A glutamate stood out at this site, an acidic side chain on a helical surface otherwise rich in leucine, valine and other nonpolar residues. It belonged to the target, a death-on-curing family toxin of a type II toxin-antitoxin system from the Bacteroidota/Chlorobiota group. The binder was a 117-residue nanobody. Every structure, and every call on whether a mutation helped, hurt or left binding alone, came from computation rather than measurement.

Target sequence: MSRRRREPTWLTVTQAMVLHAETLGLFGGKSGLRDKGLLESAIARPQQIFGYEEDVSLFDLAAGYCYGLCRNHPFVDGNKRTGVLLIRAFLFMNGFSFVPVEAETVTMIEMVASDEITEASLSEWIEQSSKKRGSKKR

Starting nanobody: QVQLQESGGGLVQPGGSLRLSCAASGSISSLTKIGWYRQAPGKQREPVAISKLSGSLEYAEPVKGRFTISRDNAQNKVYLQMNSLKPEDTAVYYCWLLDLSSSSESWGQGTQVTVSS

Backbone model:
Amino acid sequence: MSRRRREPTWLTVTQAMVLHAETLGLFGGKSGLRDKGLLESAIARPQQIFGYEEDVSLFDLAAGYCYGLCRNHPFVDGNKRTGVLLIRAFLFMNGFSFVPVEAETVTMIEMVASDEITEASLSEWIEQSSKKRGSKKR
Amino acid sequence: QVQLQESGGGLVQPGGSLRLSCAASGSISSLTKIGWYRQAPGKQREPVAISKLSGSLEYAEPVKGRFTISRDNAQNKVYLQMNSLKPEDTAVYYCWLLDLSSSSESWGQGTQVTVSS
Repeated sequence: MSRRRREPTWLTVTQAMVLHAETLGLFGGKSGLRDKGLLESAIARPQQIFGYEEDVSLFDLAAGYCYGLCRNHPFVDGNKRTGVLLIRAFLFMNGFSFVPVEAETVTMIEMVASDEITEASLSEWIEQSSKKRGSKKR
Repeated sequence: QVQLQESGGGLVQPGGSLRLSCAASGSISSLTKIGWYRQAPGKQREPVAISKLSGSLEYAEPVKGRFTISRDNAQNKVYLQMNSLKPEDTAVYYCWLLDLSSSSESWGQGTQVTVSS
């Protein structure tokens, strides 16, 4: 008897705002939110994908967060860096550590921002850069 | 909710050093933002040093080069090494934690640091 796939733990708009604050200096200015609706849309999209598609992996959903944020561009600054932090936070909350090579990360995120990579290719790279937690006793 | 307990405060002469410790009752992880705030008499509480979710360390401008934050996730501790202390560093120092996973924030009770001759 097969089970229905387990619903992941989702990121919230509040958590995305906290992660965006990481891209600002400790004593920097206010969050530069350009469009709250674009942020809400980017954060909601992975849940919508999960609801409509049967064979969606955690890495597809993580890619959805990052791709959606970078393409919707809801913040004045820090969209690319926030996109990377969304991947890391989402996967960690769902049992995976995202441990990419830094130089590859810069390249991949620039390609997302310039529309030079598909969301599926981003997902593949995320998977290759991730490890399941608990395989190392911690 | 994680409980925080500071130690290491005290009276020290200008130019001296102190090391503050903060013990967390629960696990701290890569999704835990943790650090130190301080409150001087008659002033608002202000951030001093933060170990950010990204892994980077940030310091308030008046303490750059003199204070060093470090963390030991395995032992659930965070430290503040304070060197070249000045009278204006006199304050109650608070350990602070934000856990992204649970969206919870915690404060310690504070430890007094007094810098005077």

Residues are numbered sequentially along each chain, with no antibody numbering scheme. Each round mutated the parent sequence, meaning the best nanobody so far, and was compared with it.

Round 1 made L53M/E58L in CDR2. The starting nanobody could not be placed reliably on the toxin, so neither old residue had known partners. The result was a predicted loss. The variant's placement was also uncertain, leaving no contacts to explain it.

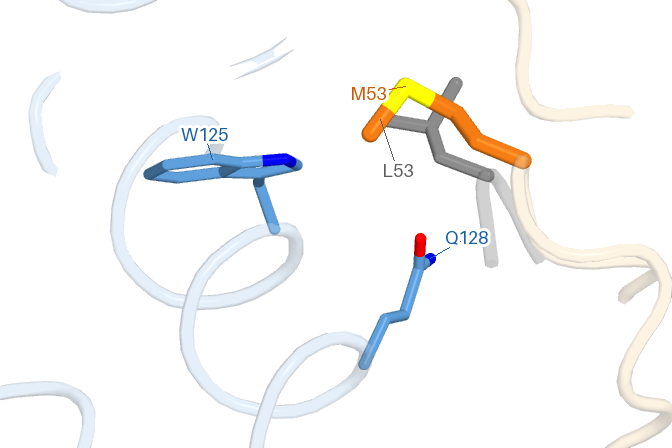
L53M near target Trp125 and Gln128, with the old binder laid onto the new pose, the old side chain gray, the new one orange and target residues blue. The close-ups each come from a single predicted structure, whose polar contacts are dashed; the text goes by what most predictions agree on, which may be fewer bonds.

Round 2 tried K52Y/L98M, in CDR2 and CDR3, again with no dependable contacts for the old residues. This pair also gave a predicted loss, and no clear binding mode emerged.

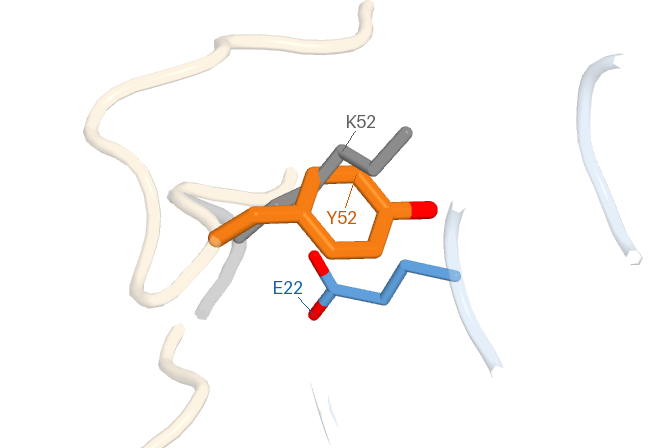
K52Y beside target Glu22, with the old binder laid onto the new pose.

In round 3, S30F replaced a small CDR1 serine, its partners still undefined, with an aromatic ring. Predicted binding fell. With the pose unresolved, the cause remained unknown.

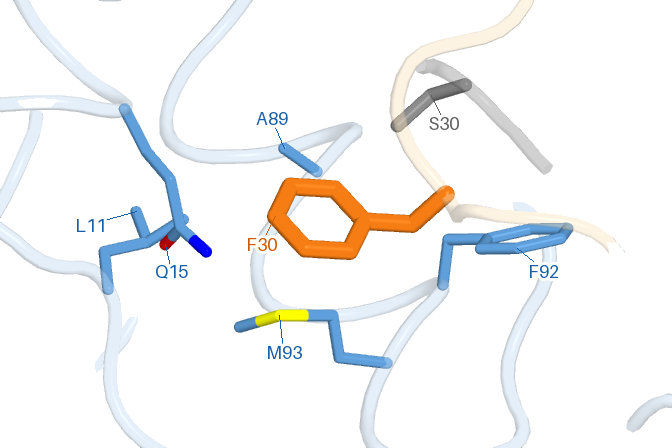
S30F with target Leu11, Gln15, Ala89, Phe92 and Met93, the old binder superimposed on the new pose.

Round 4 introduced S101E in CDR3, where the serine likewise had no assignable contacts. A large predicted gain followed, and the variant became the parent sequence. The nanobody now had a credible pose, in which Glu101 lay against target Met93 and hydrogen-bonded through its backbone to target Gln15. Serine could offer the same backbone, so the benefit may have come from glutamate's reach or charge.

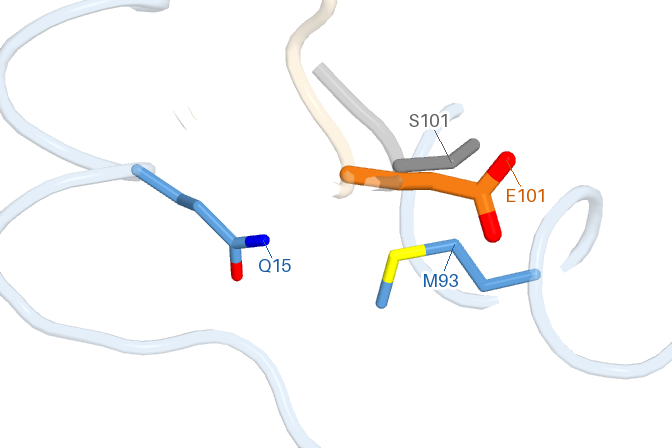
S101E with target Gln15 and Met93.

Round 5 tested S30L, at a serine whose backbone now hydrogen-bonded to target Arg88. The predicted loss was large, and the nanobody no longer settled into a trustworthy pose. Taken with S30F, this suggested that this part of CDR1 tolerated hydrophobic bulk poorly.

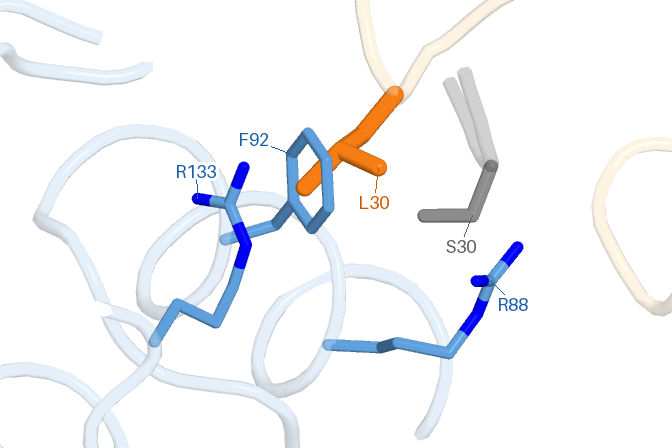
S30L near target Arg88, Phe92 and Arg133, with the variant laid onto the earlier pose.

Round 6 combined K33R/L100F. Lys33 in CDR1 had formed a salt bridge with target Glu22, while Leu100 in CDR3 had rested on target Gln15, Val18 and Leu19, its backbone bonded to Gln15. Together they produced a predicted loss. Arg33 kept the bridge and Phe100 additionally reached target Leu11, Ala89 and Met93, but binder Ser30 lost its bond to Arg88 and binder Ser54 let go of Glu22. The larger side chains may have gained their contacts at the expense of others.

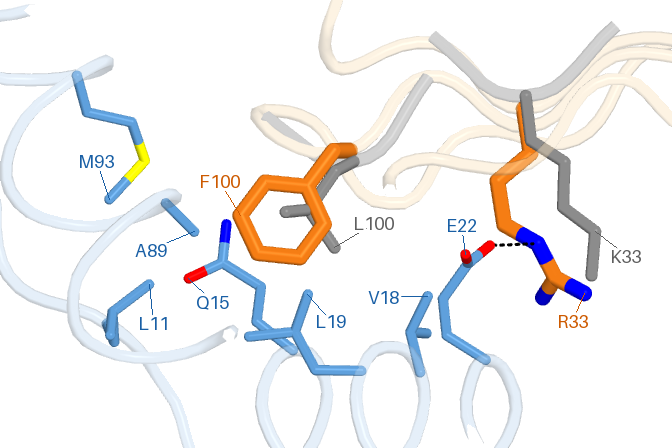
K33R/L100F among target Leu11, Gln15, Val18, Leu19, Glu22, Ala89 and Met93.

Round 7 made I50V/S56G in CDR2. Ile50 had touched target Leu26, and Ser56 had no lasting partner on the toxin. The pair brought a predicted gain and was carried forward. Val50 still met Leu26 and Gly56 stayed unengaged, while binder Lys52 lost a hydrogen bond to the target Glu22 backbone and binder Glu58 left target Phe27. These contacts did not explain the gain, and neither mutation was tested alone.

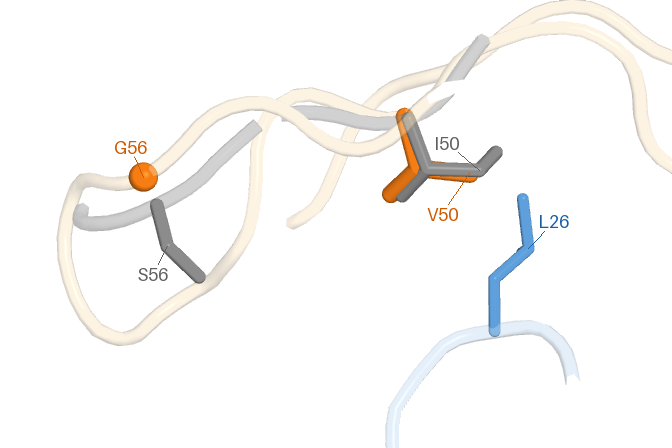
I50V/S56G with target Leu26.

Round 8 paired L53F/L100I. Leu53 had leaned on target Glu22 and made backbone hydrogen bonds to it and to target Arg88, while Leu100 had covered target Gln15, Val18 and Leu19. Predicted binding was essentially unchanged, so the parent sequence stayed. Phe53 added contact with Val18 and Leu19, whereas Ile100 kept its backbone bond but packed only against Leu19. Binder Leu98 picked up Val18, and binder Lys33 lost its salt bridge. Benefits and costs may have cancelled.

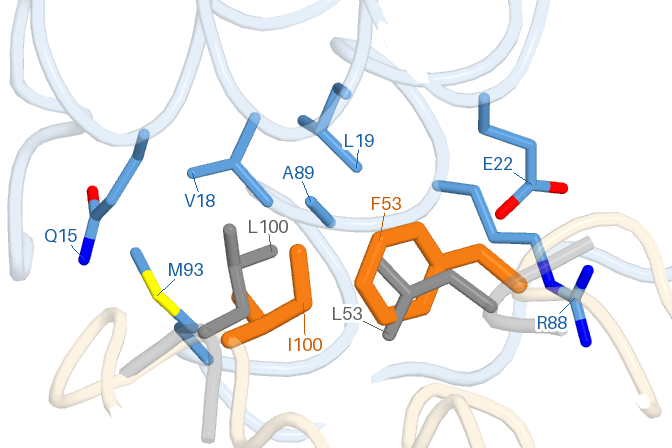
L53F/L100I with target Gln15, Val18, Leu19, Glu22, Arg88, Ala89 and Met93.

Round 9 put S54W into CDR2, replacing a serine that had touched target Glu22 and hydrogen-bonded to it through both backbone and side chain. This gave a predicted gain and joined the parent sequence. Trp54 lay across target Leu19, Leu85, Arg88 and Ala89, and covering that largely nonpolar patch probably outweighed the lost hydrogen bonds. Other contacts shifted too: binder Ser30 traded its Arg88 bond for contact with target Phe92, binder Leu31 left Ala89, and binder Glu58 regained target Phe27.

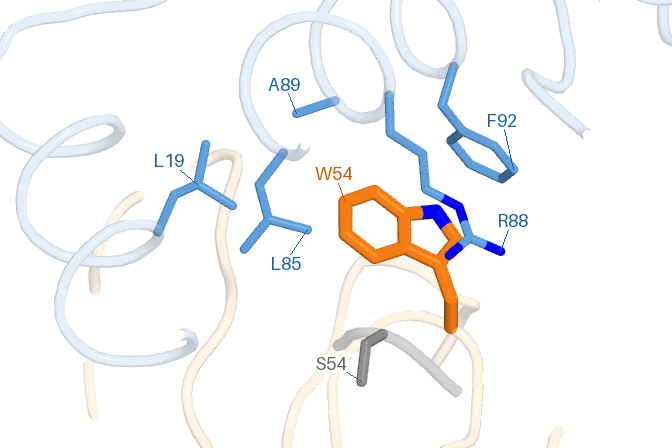
S54W with target Leu19, Leu85, Arg88, Ala89 and Phe92, the old binder laid onto the new pose.

Round 10 tried S30V/L100N. Ser30 had sat against target Phe92, and Leu100 had spanned target Gln15, Val18, Leu19 and Met93. A large predicted loss resulted, and the pose became unreliable. Asparagine was plausibly too polar for that patch, but other replacements of Ser30 had already fared badly, so either mutation could have been responsible.

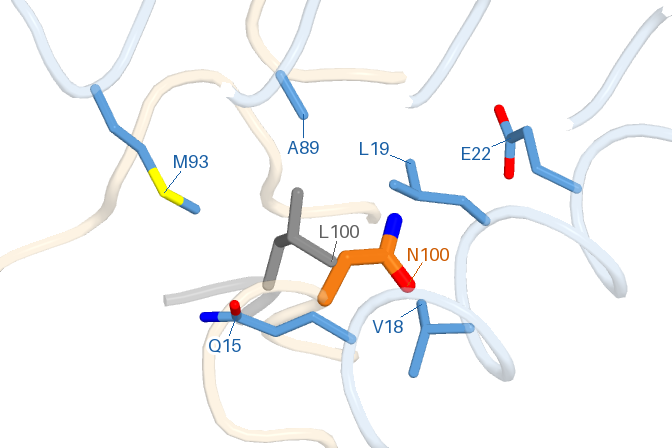
L100N near target Gln15, Val18, Leu19, Glu22, Ala89 and Met93, with the variant laid onto the earlier pose.

In round 11, L31F enlarged a CDR1 leucine that had nestled against target Phe92 and Met93. Predicted binding dropped sharply. Phe31 kept both partners and added target Ala89, but in CDR3 Leu100 lost target Met93 and Ser103 lost target Thr14. The ring may have crowded the neighbouring loop.

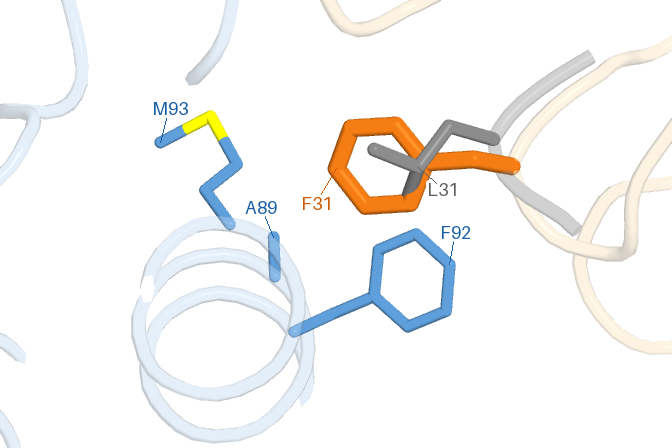
L31F with target Ala89, Phe92 and Met93.

Round 12 tested K52Y alone, at a lysine that had lain against target Glu22. It caused a large predicted loss. Tyr52 touched both Glu22 and target Leu26, but the nanobody adopted a different pose. A flexible, positive side chain probably suited the space beside that acid better than a rigid ring.

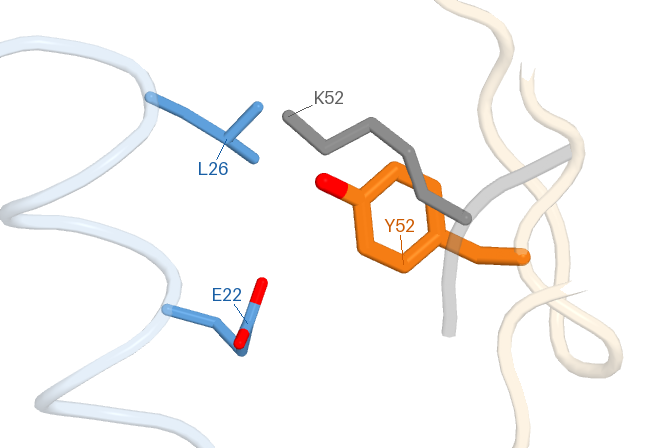
K52Y with target Glu22 and Leu26, the old binder superimposed on the new pose.

Round 13 made V50T/S103N, where Val50 had contacted target Leu26 and Ser103 target Thr14. Here too the predicted loss was large. Both new residues only grazed those partners, binder Leu31 and Leu100 came off target Met93, and binder Glu101 lost its backbone bond to target Gln15. A hydroxyl facing leucine, extra bulk in CDR3, or both may have loosened the fit.

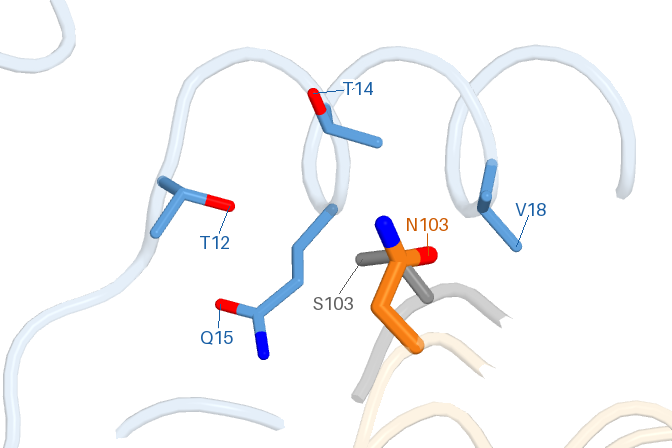
S103N with target Thr12, Thr14, Gln15 and Val18.

Round 14 combined L31I/L53F. Leu31 had touched target Phe92 and Met93, and Leu53 had met target Glu22 through packing and a backbone hydrogen bond. The outcome was a predicted gain, and both mutations were kept. Ile31 held the same partners, while Phe53 retained Glu22 and extended onto target Val18 and Leu19, although binder Ser103 left target Thr14. The added nonpolar coverage was a plausible cause, but neither mutation was isolated.

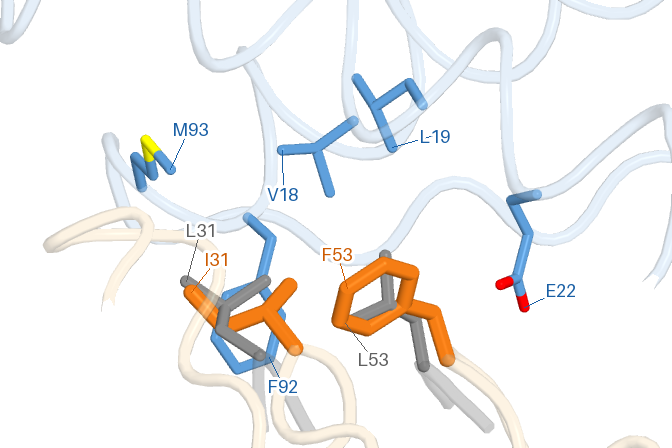
L31I/L53F with target Val18, Leu19, Glu22, Phe92 and Met93.

Round 15 tried L100I alone, at the leucine covering target Gln15, Val18, Leu19 and Met93. It ended in a predicted loss. Ile100 kept the backbone bond to Gln15 but no longer reached Val18 or Met93, and binder Ile31, Lys33 and Phe53 each lost some packing. Branching closer to the backbone apparently fitted this surface less well, consistent with the reduced contact in round 8.

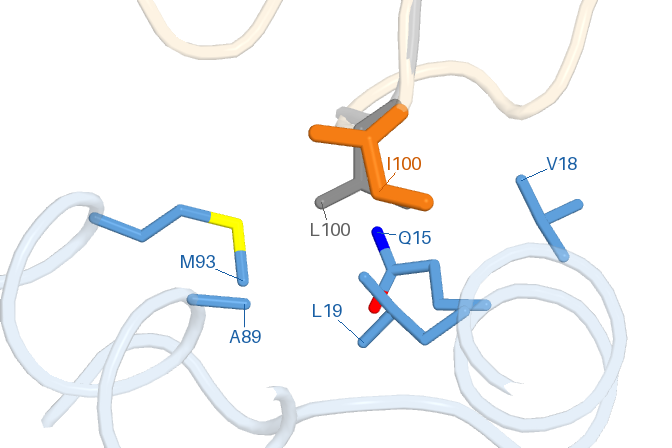
L100I with target Gln15, Val18, Leu19, Ala89 and Met93.

The best design overall came from round 14. It carried L31I/I50V/L53F/S54W/S56G/S101E and showed a large predicted gain over the start, with a confidently modelled interface.

Final nanobody: QVQLQESGGGLVQPGGSLRLSCAASGSISSITKIGWYRQAPGKQREPVAVSKFWGGLEYAEPVKGRFTISRDNAQNKVYLQMNSLKPEDTAVYYCWLLDLESSSESWGQGTQVTVSS

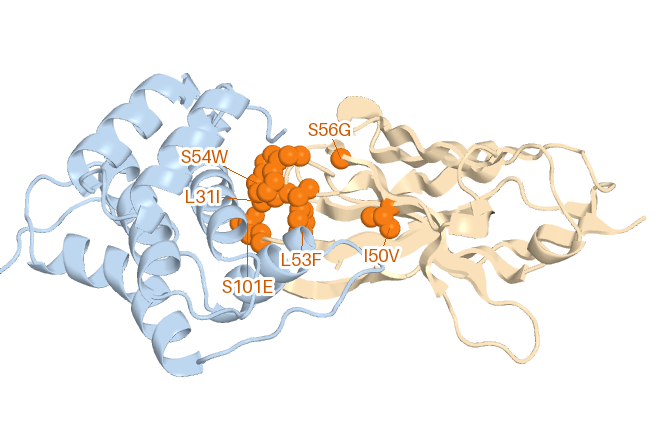
The whole final complex, with the target pale blue, the binder pale orange and side chains that differ from the start as orange spheres.

The predictions favored a binder that covered the toxin's nonpolar helical surface with closely fitted hydrophobic side chains. In the binder, that meant Trp54 over target Leu19, Leu85, Arg88 and Ala89, Phe53 over Val18 and Leu19, Ile31 against Phe92 and Met93, and Leu100 between Gln15, Val18, Leu19 and Met93. The target loop around Leu26 and Phe27 was held by binder Val50 and Glu58, along with framework Pro47 and Ala60.

Polar contacts framed this core. Target Glu22 took a salt bridge from binder Lys33, contact from Lys52 and a backbone hydrogen bond from Phe53. Target Gln15 bonded to the backbones of binder Leu100 and Glu101, and the latter's acid paired with target Lys137. The small binder Ser30 touched target Phe92 and hydrogen-bonded to the backbone of target Arg138.

The predictions disfavored hydrophobic replacements at binder position 30, phenylalanine at 31, tyrosine at 52 and isoleucine at 100. K33R/L100F, S30V/L100N and V50T/S103N were disfavored as pairs. Added bulk was favored where it reached open nonpolar surface while the Glu22 salt bridge and the contacts of binder Leu100 stayed in place.